# Side-chain changes in a minibinder for a Bacillus cereus DUF4176 protein

The target is the DUF4176 domain-containing protein from Bacillus cereus.

Target sequence: MNVTFPINEQTKGSIVRITGLEYLPSVVFIGRFAKLENDVLSVDDVYYDGRTHGTELFSGNSLYVDIPTYEQVFEYGMVCGREKSKGDEND

Starting binder: MAKKLSSAEKKELKKEIKEFLFELYGVLNYGAGYFPADVVKKTFNKMVDKKFKLLSKDEREKIKESVKNIIDSKGSEDALKKELKKALKVID

Structure prediction before any mutation:
């Protein structure tokens, strides 16, 4: 796992970009860093394929973890907001 | 000239307004300091005019006021809920 910033309690909740998953090397994942235990990265609200997929686990030597672009964070925010609207019963 | 909307059109438009304001909420809360408030406001105001052509200009300005109020609250959930209720009443 190749990271460009510290993965620790102080960076929990940071928006991260994950690439290089061995079986999906061309897929870009964006999510909220939750924890790292035993070389397994836990990420919440994982966005790929046009929607969020909840919490997912990532591991492997080929992984790259870095900061998304402004455009990627904007799109991520819009998608997360849209998904939250589906669970709102009071409107 | 005001055009009367069908019940189905009103329902769809209300869904679109809800999704739109939640998208704004998402940018403000999941974008975590990446975006200046004026950039978010300009972007979302432009989207009001593109997405809600069935609304009158006065009605679109009311939606833009909700955009401003949510941004001014820094994306608070209370502001989102309050402004959503106001925005949905714009359509009768």

All structures and outcomes here are computed predictions, and none has been tested by experiment.

## Trial 1: E23D+V27P+Y34L+F44R

What happens when the starting binder receives E23D+V27P+Y34L+F44R?

Computed binding drops sharply. In the starting design, E23 and V27 of the binder's first helix rest on target M78, with E23 also forming a salt bridge to target R82. Binder loop residue Y34 covers target Y70 and V73, and F44, in the binder's second helix, meets target F74. The variant cannot be placed reliably. Proline may disrupt the helix and arginine may suit a nonpolar patch poorly, but neither is tested alone.

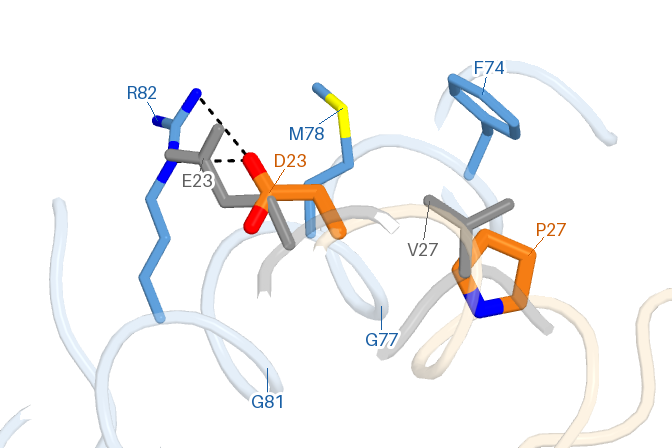
Binder changes E23D+V27P near target F74, M78 and R82, with old side chains gray, new ones orange and target residues blue. The close-ups each come from a single predicted structure, whose polar contacts are dashed; the text counts only contacts that most of the models share.

## Trial 2: F22L+Y25F+G26V

How does F22L+Y25F+G26V, all in the first helix, compare with the start?

The calculation strongly disfavors it and finds no dependable binding position. Originally, binder F22 lies against target K84, S85 and D88, and binder Y25 also touches target K84. Binder G26 only grazes target G77 and G81. Facing glycines let helices approach closely, so there may be no room for valine.

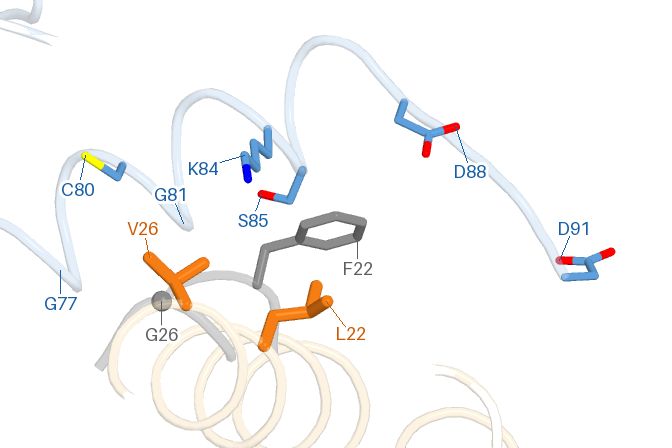
Binder changes F22L+G26V beside target G77, G81, K84, S85 and D88.

## Trial 3: K18E+V27L+F44M+L84F

Does computed binding go up or down with K18E+V27L+F44M+L84F?

It goes down steeply. At the start, binder K18 hydrogen-bonds to the backbone of target S85 and D88, while binder V27 sits on target F74, G77 and M78. Glutamate cannot donate those bonds and would bring negative charge near the target's acidic tail. The other changes reshape nonpolar side chains, but without a trustworthy model of the complex their effects are unknown.

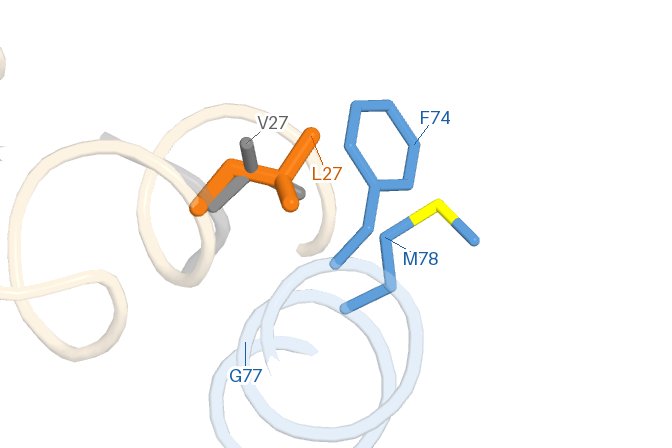
Binder change V27L with target F74, G77 and M78.

## Trial 4: E19A+E23R+V27P+L84M

What does the calculation make of E19A+E23R+V27P+L84M?

The combination is heavily disfavored, and its position on the target is uncertain. Binder E19 and L84 have only glancing contacts to begin with, so the other changes are likelier causes. E23R replaces the salt-bridge partner of target R82 with a like charge, and V27P removes a backbone hydrogen-bond donor from the first helix.

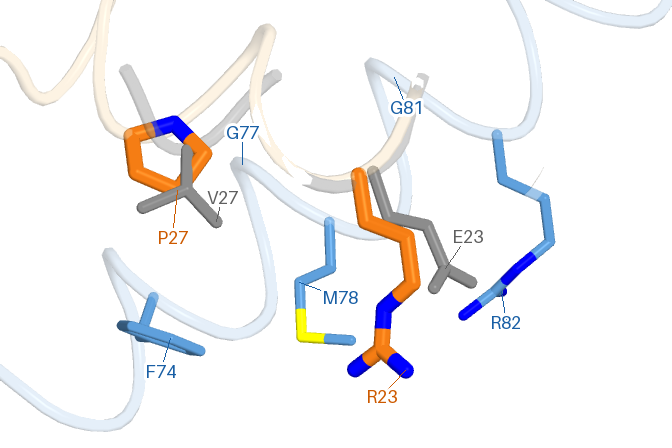
Binder changes E23R+V27P, overlaid on the earlier design's pose, near target F74, M78 and R82.

## Trial 5: K18H+E19D+G26T+V27Y

How does the starting design respond to K18H+E19D+G26T+V27Y?

Its computed binding falls a long way, and the binder shifts on the target. Binder Y27 keeps valine's partners and T26 now touches target S85, but H18 and D19 make no lasting contact. Binder F22 loses target K84 and S85, and binder E23 no longer rests against target R82. Extra bulk at positions 26 and 27 plausibly displaces the helix. The start remains the best design so far.

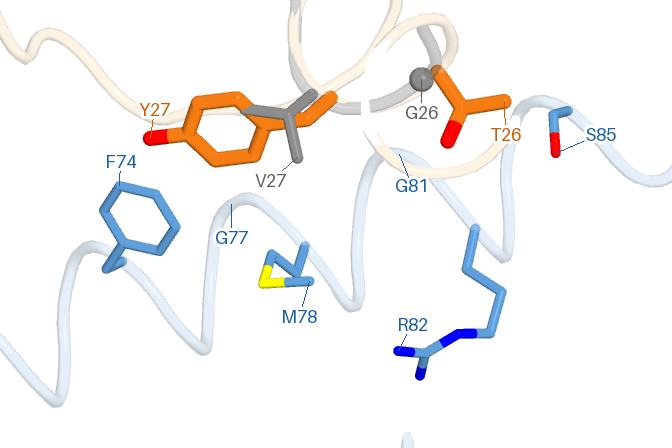
Binder changes V27Y+G26T near target F74, G77, M78 and S85, with the old binder overlaid on the new pose.

## Trial 6: F22W+E23Q+Y25W

What follows from F22W+E23Q+Y25W?

Computed binding goes up, making this the best design so far, and all three changes carry forward. Binder W22 still lies against target K84, S85 and D88, and binder W25 against target K84. Binder Q23 stays on target M78 and R82 but gives up the salt bridge, while binder K18 loosens from target S85. The larger rings may cover the target helix more fully, including the hydrocarbon stretch of K84, though no single change can be credited.

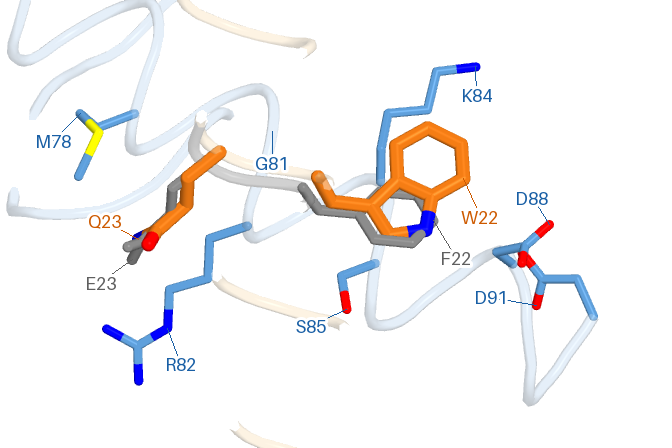
Binder changes F22W+E23Q alongside target M78, R82, K84, S85 and D88.

## Trial 7: Q23E+V27I+F35M

Is Q23E+V27I+F35M favored over the trial 6 design?

No, computed binding goes down, even though binder E23 restores the salt bridge to target R82. Binder I27 keeps valine's partners, but M35 in the loop lacks phenylalanine's contact with target V73. Binder Y34 also loses target Y70, and binder F44 loses target M78. The recovered charge pair apparently does not make up for the thinner nonpolar packing.

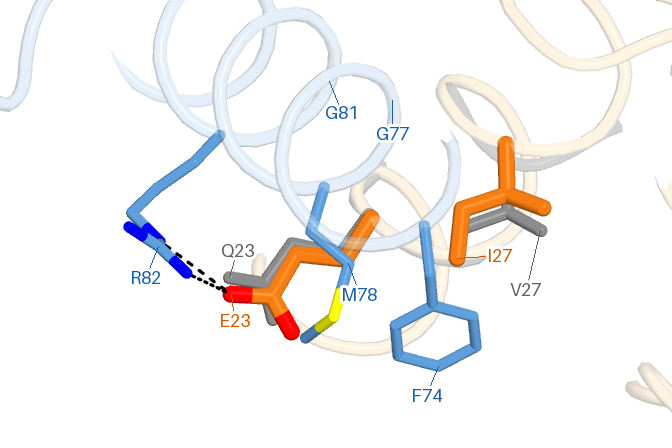
Binder changes Q23E+V27I facing target F74, G77, M78 and R82.

## Trial 8: W22F+G26R+Y34L+F35G

Where does W22F+G26R+Y34L+F35G take computed binding?

It takes it far down, leaving no credible bound arrangement. In the best design so far, binder Y34 and F35 together cover target I67, Y70, V73 and F74, and this trial removes both rings. It also undoes W22 and puts a long arginine opposite target G77 and G81. Lost packing and crowding could both contribute.

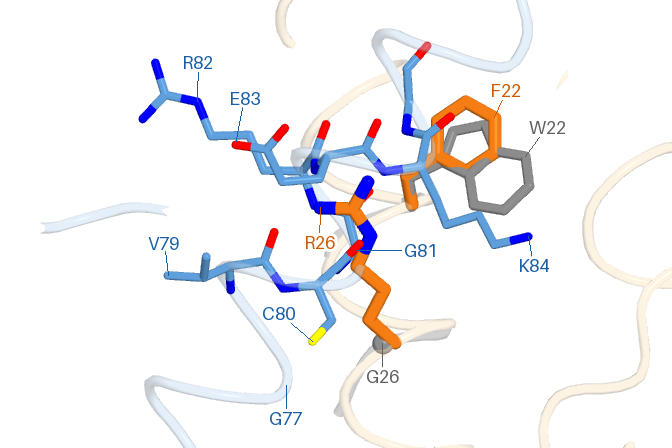
Binder changes W22F+G26R, superimposed on the earlier design's pose, near target G77, G81, K84 and S85.

## Trial 9: W22L+Y34E+F44P

What is the effect of W22L+Y34E+F44P?

The variant is strongly disfavored by the calculation, and its contacts cannot be read with confidence. Glutamate would put a charge where binder Y34 meets the largely nonpolar target I67, Y70 and V73. Proline removes the ring that lies on target F74 and M78 and may distort the binder's second helix. Leucine offers less surface than tryptophan.

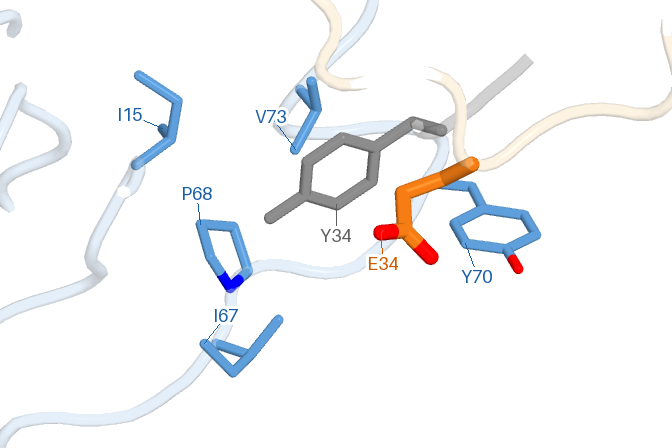
Binder change Y34E, placed on the earlier design's pose, with target I67, P68, Y70 and V73.

## Trial 10: G26E+F35H+F44L

How does G26E+F35H+F44L fare?

Computed binding plunges, and no reliable complex emerges. Before the change, binder F35 and F44 both touch target F74. Histidine is more polar and leucine is smaller, so that cluster may loosen. Glutamate also adds bulk and charge opposite target G77 and G81, again suggesting that binder position 26 has little room.

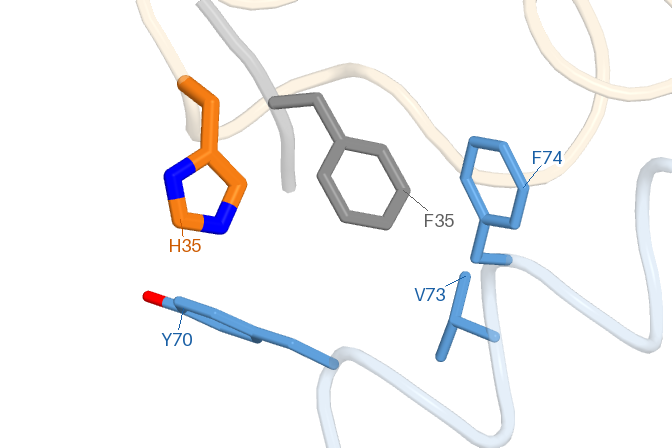
Binder change F35H, overlaid on the earlier design's pose, beside target Y70, V73 and F74.

## Trial 11: K18R+V27T+Y30A+F35P

What does K18R+V27T+Y30A+F35P do to computed binding?

It leaves it about level, so the trial 6 design is retained. Binder T27 keeps only target F74, and A30 keeps target Y76 while losing C80. However, binder R18 forms a salt bridge with target D88, and P35 preserves phenylalanine's partners. Binder Y34 gains a hydrogen bond to the backbone of target P68, and binder P36 and V39 reach target Y70. These gains may offset the losses, which include the contact of binder Q23 with target R82.

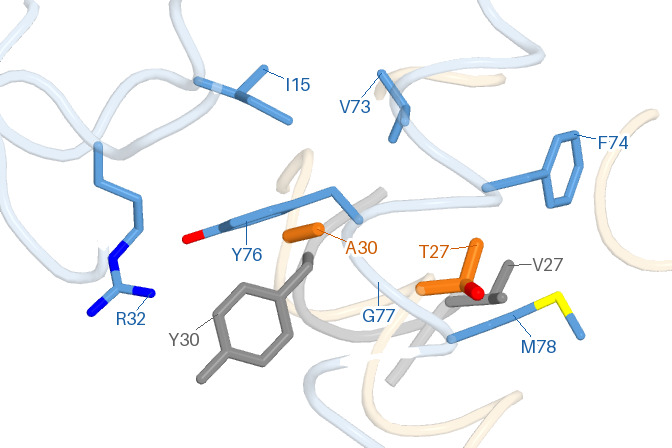
Binder changes Y30A+V27T among target F74, Y76, G77 and M78.

## Trial 12: Y30F+G31A+Y34M+F44I

How is Y30F+G31A+Y34M+F44I judged?

The calculation disfavors it. Binder F30 retains target C80 but loses Y76, binder M34 no longer reaches target I67, and binder I44 holds target F74 without M78. Binder A31, like the glycine before it, only brushes target V73. The side chains remain hydrophobic, which suggests that shape and reach matter too.

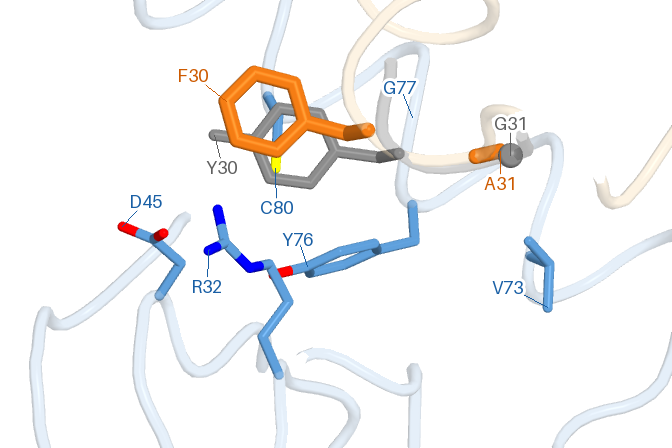
Binder changes Y30F+G31A near target V73, Y76 and C80.

## Trial 13: K18Y+W22A+F35V

Which way does K18Y+W22A+F35V move the design?

Computed binding goes down. Binder A22 keeps target S85 but cannot reach K84 or D88, binder V35 loses target V73, and binder Y34 slips off target Y70. Meanwhile, binder Y18 hydrogen-bonds to the backbone of target D88, and binder E77 forms a salt bridge with target K84. As in trial 7, new polar contacts seem insufficient to replace lost packing.

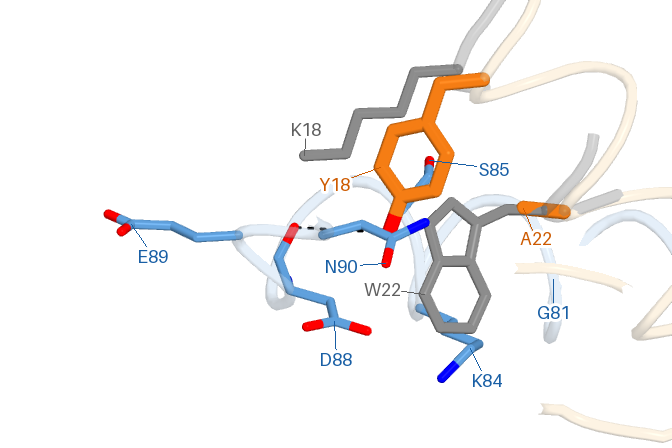
Binder changes K18Y+W22A next to target K84, S85 and D88.

## Trial 14: V27S+Y30W+Y34M

What comes of V27S+Y30W+Y34M?

The result is a large fall in computed binding, with no well-defined placement. Serine offers less nonpolar surface than binder V27 to target F74 and M78, and tryptophan may be too large where binder Y30 meets target Y76 and C80. Y34M also appears in the milder loss of trial 12, but the differing combinations leave its share unclear.

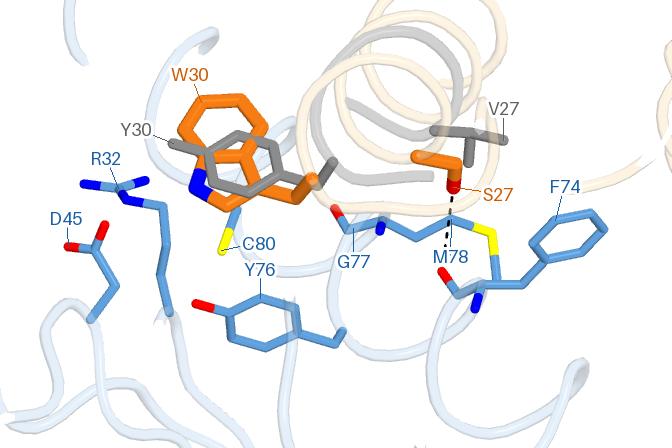
Binder changes Y30W+V27S with target F74, Y76, M78 and C80.

## Trial 15: P36T+T43K+L84V+L88R

Does the calculation favor or disfavor P36T+T43K+L84V+L88R?

It favors the variant, and all four changes join the best design so far. In the second helix, binder K43 leans on target F74 as threonine did, perhaps through its long hydrocarbon segment. Binder position 36 in the loop and positions 84 and 88 in the fourth helix have no persistent target contact before or after. Elsewhere, binder K18 gains a salt bridge to target D91. The benefit may be indirect, since contacts at the changed positions do not explain it.

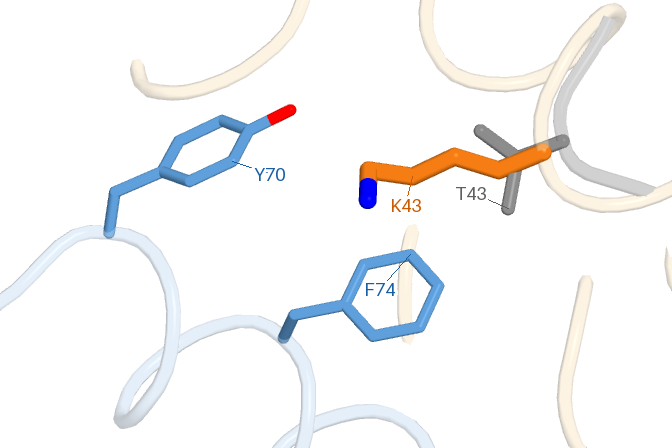
Binder change T43K beside target Y70 and F74.

## Trial 16: G26D+N29H+F35V+K43Q

How does G26D+N29H+F35V+K43Q compare with the trial 15 design?

Computed binding is much lower, and the binder has no convincing position. Aspartate brings a charged side chain to the close approach with target G77 and G81, a plausible source of the loss. F35V and K43Q also alter binder residues that touch target F74, whereas binder N29 has no regular contact to lose.

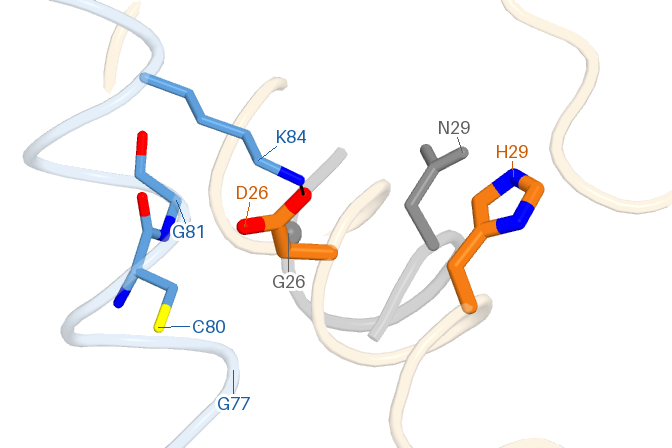
Binder changes G26D+N29H near target G77, C80, G81 and K84.

## Trial 17: Q23V+Y34G+K43P+F44V

What happens with Q23V+Y34G+K43P+F44V?

Computed binding goes down by a wide margin. Binder V23 still meets target M78 and R82, but P43 and V44 lose hold of target F74, and binder M47 leaves target M78. Binder G34 trades packing on target I67 and V73 for a backbone hydrogen bond to target Y70. A new salt bridge from binder E19 to target R82 seems unable to compensate for weaker packing by the loop and second helix.

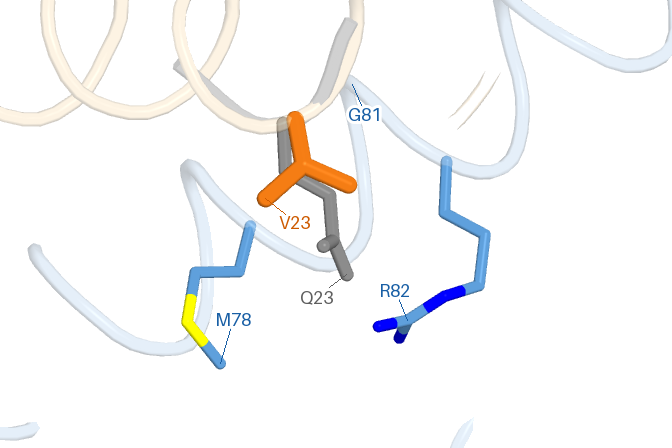
Binder change Q23V facing target M78, G81 and R82.

## The resulting design and what the target asks of it

The best design overall comes from trial 15 and carries F22W+E23Q+Y25W+P36T+T43K+L84V+L88R. Its computed binding is far above that of the start, and its interface is predicted with confidence.

Final binder: MAKKLSSAEKKELKKEIKEFLWQLWGVLNYGAGYFTADVVKKKFNKMVDKKFKLLSKDEREKIKESVKNIIDSKGSEDALKKEVKKARKVID

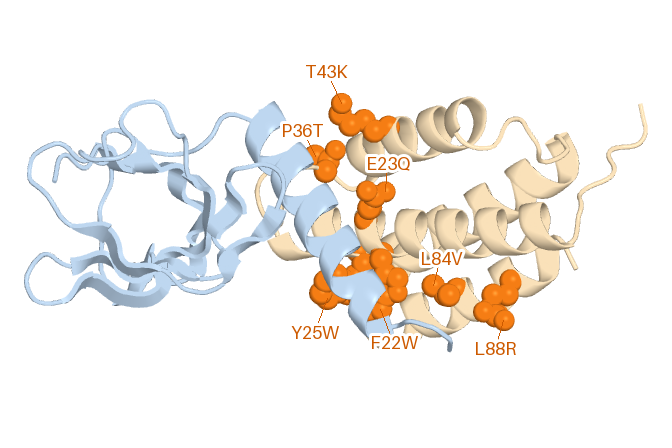
The final complex, with the target pale blue, the binder pale orange and side chains that differ from the start shown as orange spheres.

The predictions favor broad packing along the target helix from Y70 to D88, although changes made in groups leave each position's role an inference. On the binder's first helix, they favor large aromatics at 22 and 25 against target K84, glycine at 26 opposite target G77 and G81, and a compact residue such as valine at 27. Neutral glutamine serves at binder position 23, and a positive side chain at 18 can pair with the target's acidic tail. Binder Y30 covers target Y76 and C80 and reaches R32 and D45.

The target's nonpolar patch is best served in these models by aromatic binder residues: Y34 on target I67 and V73, F35 on target Y70, V73 and F74, and F44 on target F74 and M78, with binder K43 and M47 in support. Rings are not required everywhere, since one combination with alanine at 30 and proline at 35 holds level.

The calculation disfavors every combination tried that adds a side chain at binder position 26, replaces binder Y34 or F44, or puts proline into a contacting helix. It also suggests keeping nonpolar coverage ahead of gaining a salt bridge.